Scientist: A glutamate on a helix of SdhE, the FAD assembly factor from Pseudomonadota, sits cradled by the CDR-H3 loop of an antibody Fv. Each chain is numbered sequentially.

The target is: MTHDDRVKKLRFRAWRRGFRELDLLMGAFADQHLARLDDQGLDAFEALLGENDQDVYAWIIGQSEPPAPFRTEVFDLIRSFRFFARNALGEQGG

The starting antibody is: VH: EVQLVESGGGLVKPGGSLKLSCAASGFTFSDYSMSWVRQTPEKRLELVAHINKKGTKTYYPDTVKGRFTISRDNAKNTLYLQMSSLKSEDTAMYYCTRSLKVTLAPAYWGQGTTLTVSS VL: DIVMTQSHKFMSTSVGDRVSITCKASQDVTIYLAWYQQRPGQSPKLLIYSAISRFTGVPDRFTGSGSGTDFTFTISSVQAEDLAVYYCQQGDTSLFTFGGGTKLEIK

Here is the predicted structure of the unmutated complex.
């Protein structure tokens, strides 16, 4: 599987976890940042996709700490991306 | 535990050449991109050269392009900087740096080795 | 090249104060922003990466914020040992660049 093909597969999975808030976050992150990750970064992202959606979301928003295997640079990028996406919108919607 | 030890700095006349070495230990060397970052007497930090994990891609700012060559020997856990056509503006403390695993942020820095280019 | 600008070269503060240092990028670097501390006579040390994430061993009083082109580094309660120069660095490109540094003086 080529790097491009792997990125496309992971983007598709990120959008279709079935948890709306996490799909929007992980999917948008994948669209914008996943292609620049090497295989090690893609492995870390894929590991998060395999975890329970509510647990992952709770880690990202700071309700609980991720277990040690998930305390990765990719997790930190996603958390930073959520913070920036929230700040860029900056308002309540209509 | 992560250790980066630079060597090879010294006093060189303009137009001269010098090769810096960086011995790395405490981590899997081939897993990380590496850089040489210099600090000028004015305390500015400047990337001098960057090299990917495999050593197949190198990056240089225009200020040193064509004069400096970064390389790595993953079998010896050693990073190199070959410098030629040295100028007084190259006078600086040269740091060997290791990036984070995924992001381009120098996370570990050596103690540095000083290059002085003077008549 | 992406130019990183720290508008204040010097800042003076007192122990216990809150201080913020700013950094502006000439282009959108999204989340790829790091902050470094360099104490007198020492090598730079990574404090913050990915704009907001503290590196290993970094005390909670150090925080990062911002996105895109405008970034802020904050020390919530300055300690005497925080006398240092602080640099921002973009890592959006392989030709990464640093800000000019902000020297924090403790009075």
């Amino acid at each position: 599987m080529t790097h491009d093909d792997r990125v496309k597969k992971l983007r598709f999975r990120a959008w279709r976890r079935g948890f709306r808030e996490l799909d929007l976050l992980m999917g948008a992150f994948a669209d914008q940042h996943l292609a620049r990750l090497d295989d090690q970064g893609l492995d870390a992202f894929e590991a998060l996709l395999g975890e329970n959606d509510q647990d992952v979301y709770a880690w990202i928003i700071g309700q609980s700490e991720p277990p040690a295997p998930f305390r990765t640079e990719v997790f930190d990028l996603i958390r930073s991306f959520r913070f920036f996406a929230r700040n860029a919108l900056g308002e309540q919607g209509g | 535990e992560v250790q980066l030890v630079e060597s090879g700095g010294g006093l060189v006349k303009p137009g001269g050449s010098l090769k810096l070495s960086c011995a790395a230990s405490g981590f899997t060397f081939s897993d990380y991109s590496m850089s040489w970052v210099r600090q000028t007497p004015e305390k500015r930090l400047e990337l001098v050269a960057h090299i990917n994990k495999k050593g197949t891609k190198t990056y240089y700012p225009d200020t040193v392009k064509g004069r400096f060559t970064i390389s790595r020997d993953n079998a010896k856990n050693t990073l190199y900087l070959q410098m030629s056509s040295l100028k007084s503006e190259d006078t600086a403390m040269y740091y060997c740096t290791r990036s984070l695993k995924v992001t381009l942020a120098p996370a570990y820095w050596g103690q540095g080795t000083t290059l002085t280019v003077s008549s | 090249d992406i130019v990183m600008t720290q508008s204040h070269k010097f800042m003076s503060t007192s122990v216990g104060d809150r201080v913020s240092i700013t950094c502006k990028a000439s282009q959108d670097v999204t989340i790829y922003l790091a902050w470094y501390q360099q104490r007198p006579g020492q090598s730079p040390k990574l404090l913050i990466y990915s704009a907001i994430s503290r590196f290993t061993g970094v005390p909670d009083r150090f925080t990062g914020s911002g996105s895109g082109t405008d970034f802020t580094f904050t020390i919530s309660s300055v300690q005497a040992e925080d006398l240092a120069v602080y640099y921002c660095q973009q890592g959006d490109t392989s030709l990464f660049t640093f800000g000019g540094g902000t020297k924090l003086e403790i009075k």

Colleague: That is target Glu73, held by heavy-chain residues 100 to 103. The structures and binding effects are all predictions from evaluating computer-built interfaces, not measurements. Each candidate is made from, and compared with, the best design so far, called the reference.

Scientist: Light-chain Tyr32 hydrogen-bonds to target His33 and rests against His33, Arg36 and Leu77. After Tyr32→Phe, does predicted binding go down?

Colleague: Yes, it goes down. The ring keeps its packing but loses the hydrogen bond, suggesting that the hydroxyl matters. Heavy-chain Lys53 also loses its bond to target Gln40.

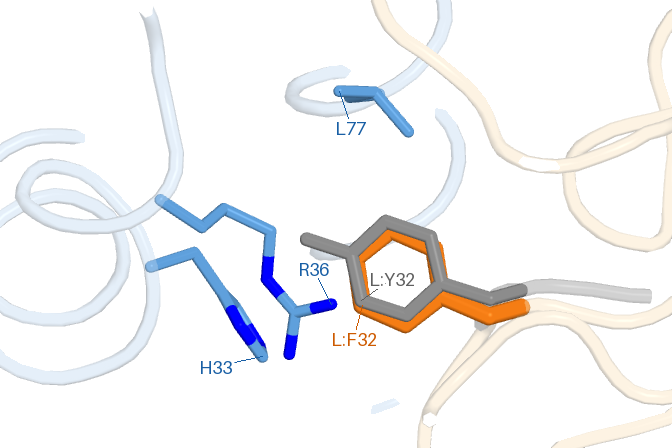
Light-chain Tyr32→Phe, with the old side chain gray, the new one orange, and target His33, Arg36 and Leu77 blue. These views use one predicted model apiece and draw its polar contacts as dashes; a bond that most other predictions lack is treated as absent in the text.

Scientist: Light-chain Tyr32→Glu/Ser53→Tyr changes that tyrosine and a serine lying against target Asp76. Verdict?

Colleague: Strongly detrimental, as modelled. No reliable binding pose emerges, so contacts cannot explain the loss, and neither mutation can be singled out.

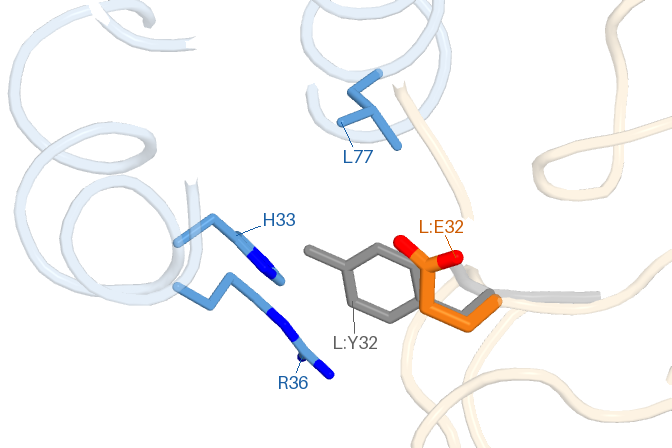
Light-chain Tyr32→Glu, overlaid on the reference pose, with target His33, Arg36 and Leu77.

Scientist: Heavy-chain Asp31, in CDR-H1, only grazes target Gln40. Is Asp31→Leu expected to increase affinity?

Colleague: No, essentially no change is expected. Leucine makes similarly faint contact, and the reference stays.

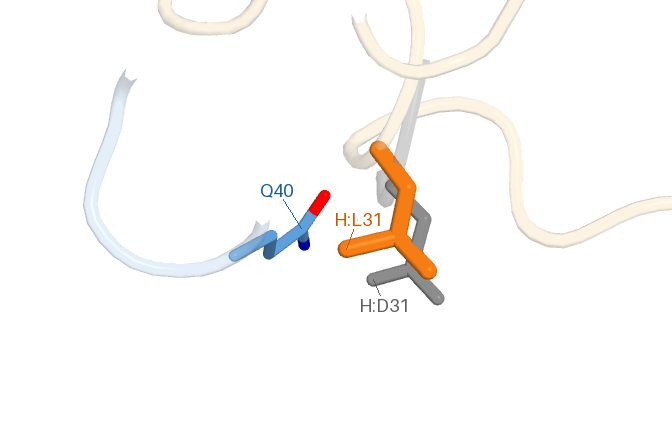
Heavy-chain Asp31→Leu beside target Gln40.

Scientist: If heavy-chain Asp31→Ser, at that same spot, were the only difference from the reference, would binding remain the same?

Colleague: Yes, it is predicted to stay about level, so aspartate remains. Serine also just brushes target Gln40. This position is probably too peripheral for these changes in chemistry to matter.

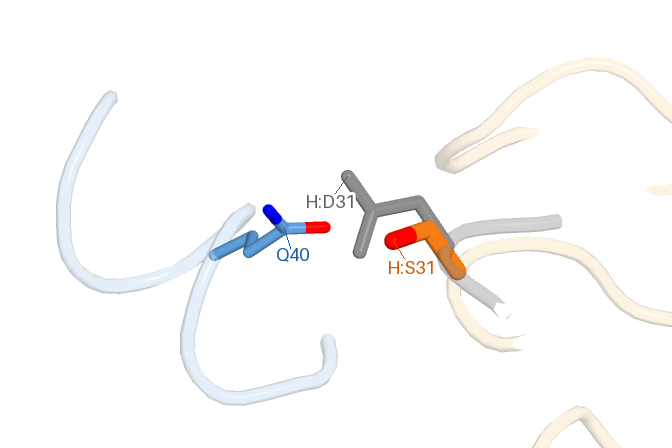
Heavy-chain Asp31→Ser beside target Gln40.

Scientist: Heavy-chain Thr103 makes backbone and side-chain hydrogen bonds with target Glu73 and touches Leu77, while light-chain Thr30 meets target His33. After heavy-chain Thr103→Asn/light-chain Thr30→Asp, does predicted binding fall?

Colleague: Yes, sharply, and the pose becomes uncertain. Asparagine may fit poorly around Glu73, but the new aspartate could also be responsible.

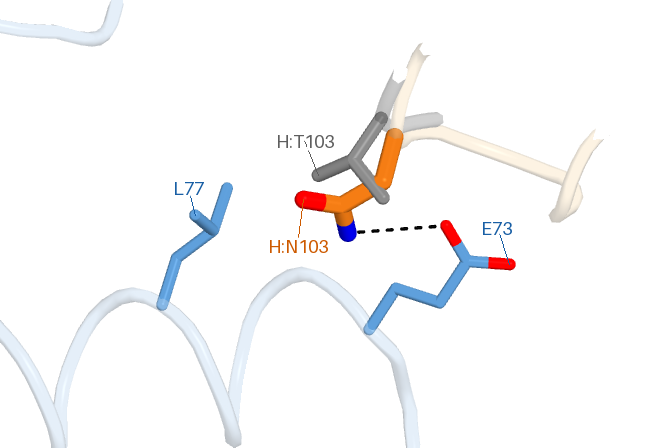
Heavy-chain Thr103→Asn with target Glu73 and Leu77.

Scientist: Heavy-chain Leu100 leans on target Glu73. Verdict on Leu100→Tyr?

Colleague: Detrimental, by prediction. Tyrosine still meets Glu73, and heavy-chain Val102 gains a backbone hydrogen bond to target Arg36 and packing against Arg36 and Leu37. However, heavy-chain Lys53 loses its bond to target Gln40. The larger ring may shift the interface unfavorably despite the added contacts.

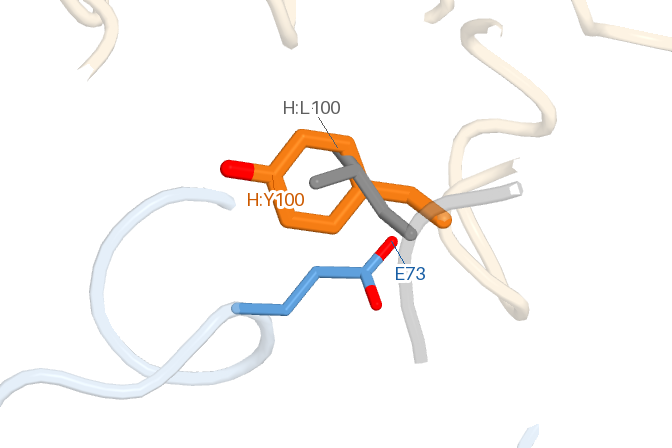
Heavy-chain Leu100→Tyr beside target Glu73.

Scientist: Heavy-chain Lys101 has a backbone hydrogen bond to target Glu73. Is Lys101→Leu expected to increase affinity?

Colleague: Yes, an increase is expected, and this candidate becomes the reference. Leucine keeps the backbone bond and settles against target Gln40. A compact nonpolar side chain probably offers packing that the flexible, charged lysine does not.

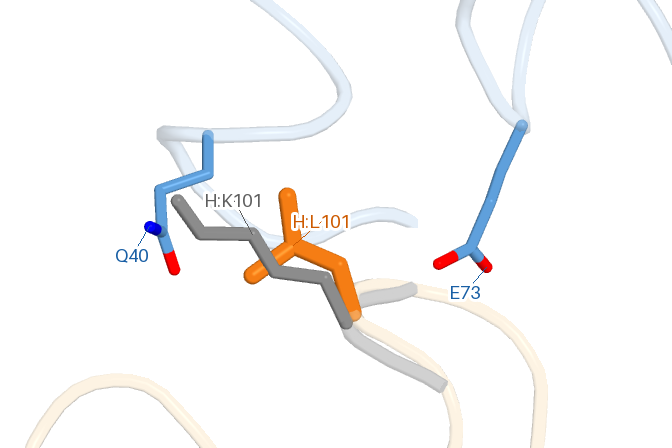
Heavy-chain Lys101→Leu with target Gln40 and Glu73.

Scientist: Heavy-chain Leu100→Ala/light-chain Tyr32→Met replaces the leucine on target Glu73 and the tyrosine on target His33, Arg36 and Leu77. With only those differences, would binding remain the same?

Colleague: No, it is predicted to decrease greatly. There is no dependable pose to inspect. Shortening the leucine and removing the ring could each cost packing.

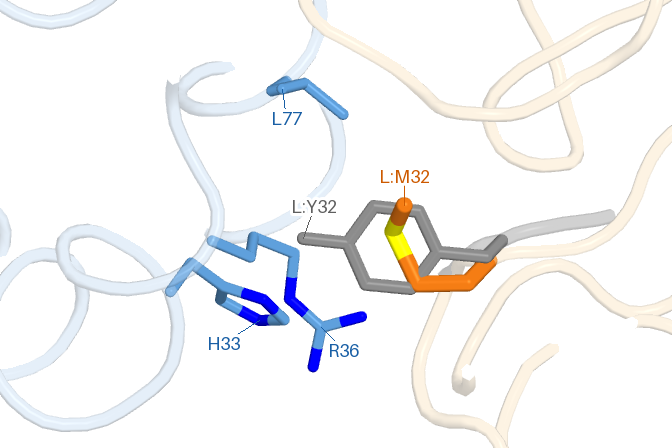
Light-chain Tyr32→Met with target His33, Arg36 and Leu77.

Scientist: In this reference, light-chain Thr30 contacts target His33 and Phe84, and light-chain Ala51 in CDR-L2 hardly reaches target Ser80. After Thr30→Ser/Ala51→Leu, does predicted binding go down?

Colleague: No, it goes up, and both mutations carry forward. Ser30 only skims its target neighbors, while Leu51 reaches target Phe83. Light-chain Ser65 also meets Phe83, light-chain Ile31 gains target His33, and heavy-chain Thr103 regains target Leu77, though light-chain Ser67 leaves target Phe84. Covering the Phe83 ring with a nonpolar side chain plausibly helps, but neither mutation is tested alone.

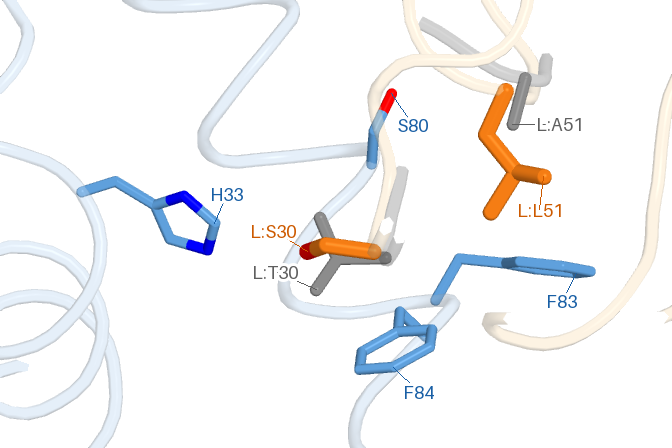
Light-chain Thr30→Ser/Ala51→Leu with target His33, Ser80, Phe83 and Phe84.

Scientist: Heavy-chain Lys53, in CDR-H2, forms a salt bridge with target Asp38 and a hydrogen bond to Gln40. Heavy-chain Leu101 has its backbone bond to target Glu73. Verdict on Lys53→Asn/Leu101→Arg?

Colleague: Detrimental in the predictions. Asn53 makes no lasting contact. Arg101 takes over the salt bridge and hydrogen bond, lies against Gln40 and keeps the backbone bond. The contacts don't clearly explain the loss, but reaching the same partners from another loop may not be equivalent.

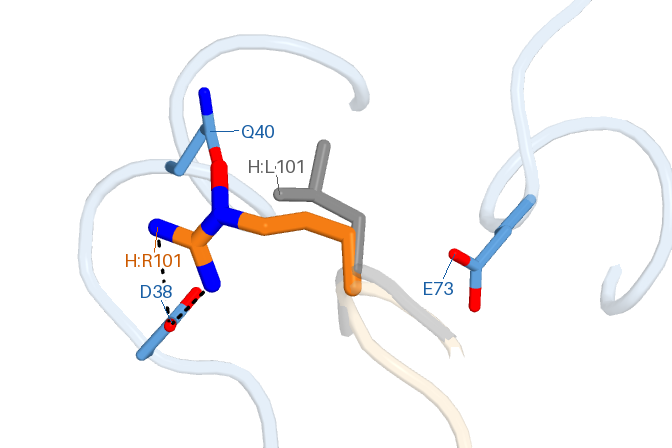
Heavy-chain Leu101→Arg with target Asp38, Gln40 and Glu73.

Scientist: Light-chain Tyr32→Gln/Ser53→Lys changes the tyrosine bonded to target His33 and the serine against target Asp76. Is it expected to increase affinity?

Colleague: No, a large decrease is expected, with no trustworthy pose. Lysine near aspartate looks attractive on paper, but losing the ring, crowding position 53, or both may outweigh any attraction.

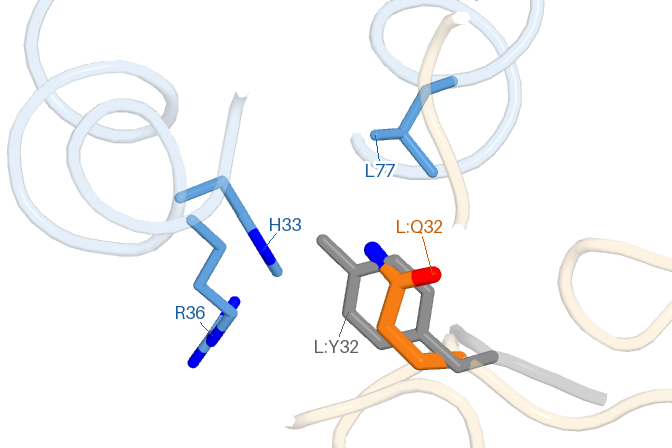
Light-chain Tyr32→Gln with target His33, Arg36 and Leu77.

Scientist: Heavy-chain Lys53→Tyr/light-chain Leu51→Ser replaces the lysine on target Asp38 and Gln40 and the leucine on target Phe83. With nothing else changed, would binding hold level?

Colleague: No, computed binding drops steeply, and the antibody cannot be placed with confidence. Removing both a charge partner and a nonpolar contact is a likely cause, though their shares are unknown.

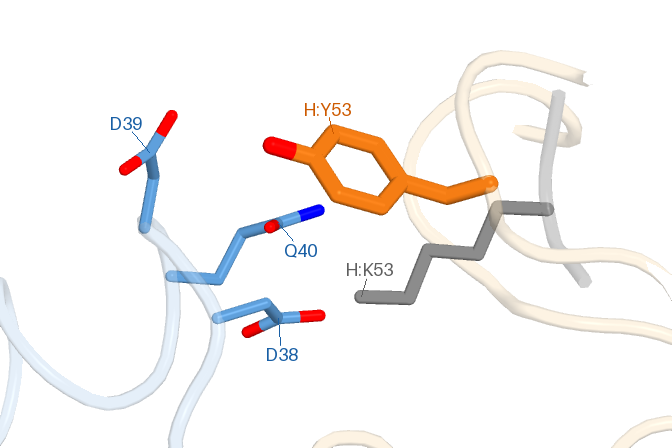
Heavy-chain Lys53→Tyr with target Asp38, Asp39 and Gln40.

Scientist: Light-chain Asp92, in CDR-L3, has a salt bridge and a backbone hydrogen bond with target Arg36, which light-chain Tyr32 also touches. After Tyr32→Phe/Asp92→Glu, does predicted binding decline?

Colleague: Yes, it declines. Glu92 preserves those interactions, but Phe32 again lacks the hydrogen bond to target His33, and light-chain Ile31 slips off that histidine. The missing hydroxyl could explain this, as with Tyr32→Phe alone.

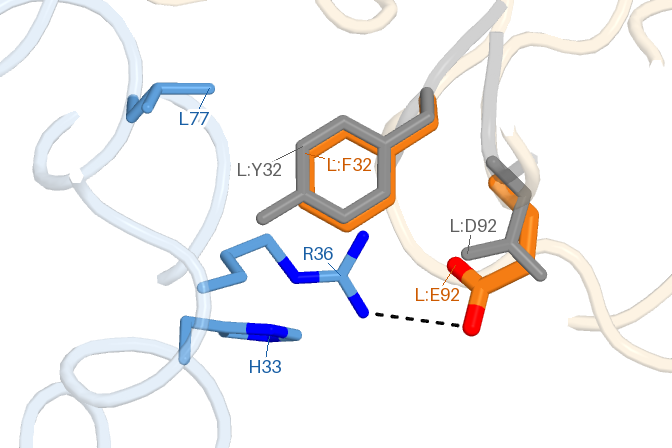
Light-chain Tyr32→Phe/Asp92→Glu with target His33, Arg36 and Leu77.

Scientist: Light-chain Ile31, in CDR-L1, nestles among target His33, Leu77, Ser80, Phe81 and Phe84. Verdict on Ile31→Tyr?

Colleague: Strongly detrimental, as computed. Tyrosine keeps those neighbors and hydrogen-bonds to the Leu77 backbone, while light-chain Tyr32 gains a bond to target Arg36. Yet heavy-chain Thr103 loses target Leu77, and light-chain Ser65 loses target Phe83. The ring may be too bulky for this largely nonpolar hollow, prying nearby contacts apart.

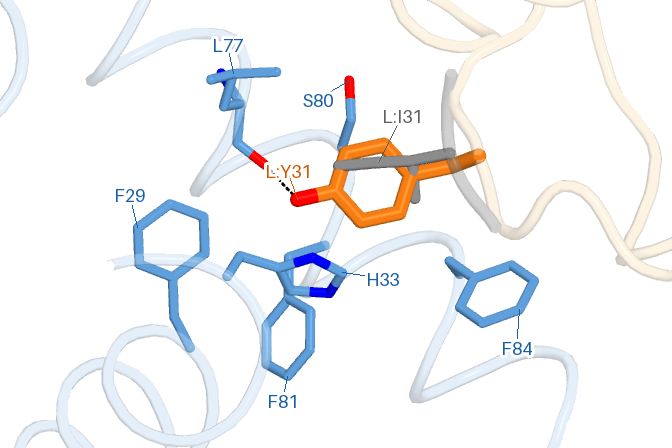
Light-chain Ile31→Tyr with target Phe29, His33, Leu77, Ser80, Phe81 and Phe84.

Scientist: Light-chain Ser50 has a backbone hydrogen bond to target Ser80, and light-chain Ser53 rests on target Asp76. Is Ser50→Ala/Ser53→Ala expected to increase affinity?

Colleague: Yes, an increase is expected, and both mutations are kept. The alanines make the same contacts, so the reason isn't visible there. Perhaps they avoid the cost of burying hydroxyls that have no bonding partner on the target.

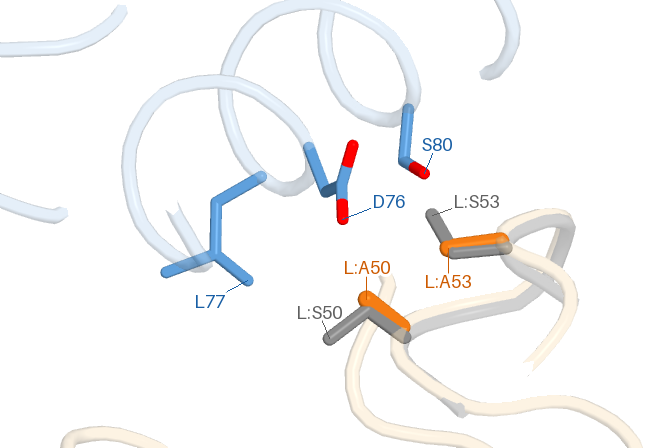
Light-chain Ser50→Ala/Ser53→Ala with target Asp76, Leu77 and Ser80.

Scientist: Which design is best overall?

Colleague: The one combining heavy-chain Lys101→Leu with light-chain Thr30→Ser/Ser50→Ala/Ala51→Leu/Ser53→Ala. It is predicted to bind far better than the start, and its interface is modelled with confidence.

Its sequence is: VH: EVQLVESGGGLVKPGGSLKLSCAASGFTFSDYSMSWVRQTPEKRLELVAHINKKGTKTYYPDTVKGRFTISRDNAKNTLYLQMSSLKSEDTAMYYCTRSLLVTLAPAYWGQGTTLTVSS VL: DIVMTQSHKFMSTSVGDRVSITCKASQDVSIYLAWYQQRPGQSPKLLIYALIARFTGVPDRFTGSGSGTDFTFTISSVQAEDLAVYYCQQGDTSLFTFGGGTKLEIK

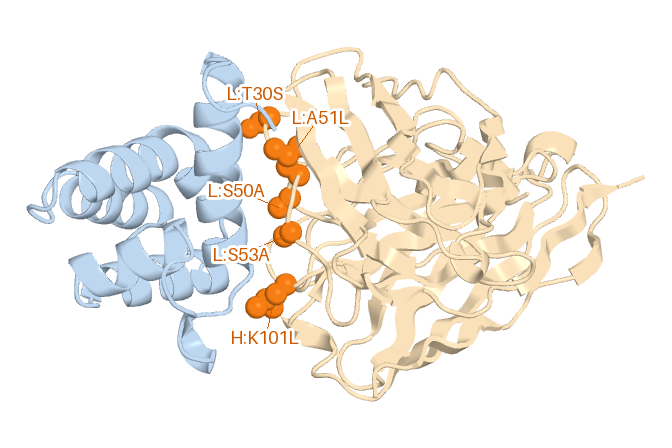
The final complex, with the target pale blue, the antibody pale orange and side chains that differ from the start as orange spheres.

Scientist: What does this target want from a binder?

Colleague: On the heavy-chain side, the predictions favor Leu100, Val102 and Thr103 around target Glu73, supplying compact packing and hydrogen bonds. They prefer nonpolar leucine at 101 near target Gln40, and positively charged Lys53 facing target Asp38. Heavy-chain position 31 tolerates both replacements tried.

On the light-chain side, they favor aliphatic Ile31 in the hollow by target Leu77 and Phe81, and Tyr32 with both ring and hydroxyl at target His33. An acid at 92 pairs with target Arg36, and Tyr49 hydrogen-bonds to target Asp76. Leu51 against target Phe83 is favored together with Ser30, as is the pair of small alanines at 50 and 53.

They disfavor tyrosine at light-chain 31 or heavy-chain 100, and every candidate replacing light-chain Tyr32. Replacing heavy-chain Lys53 or Thr103, or enlarging light-chain 53, also looks risky, though that evidence comes only from paired mutations. An added hydrogen bond need not improve predicted binding when existing contacts give way.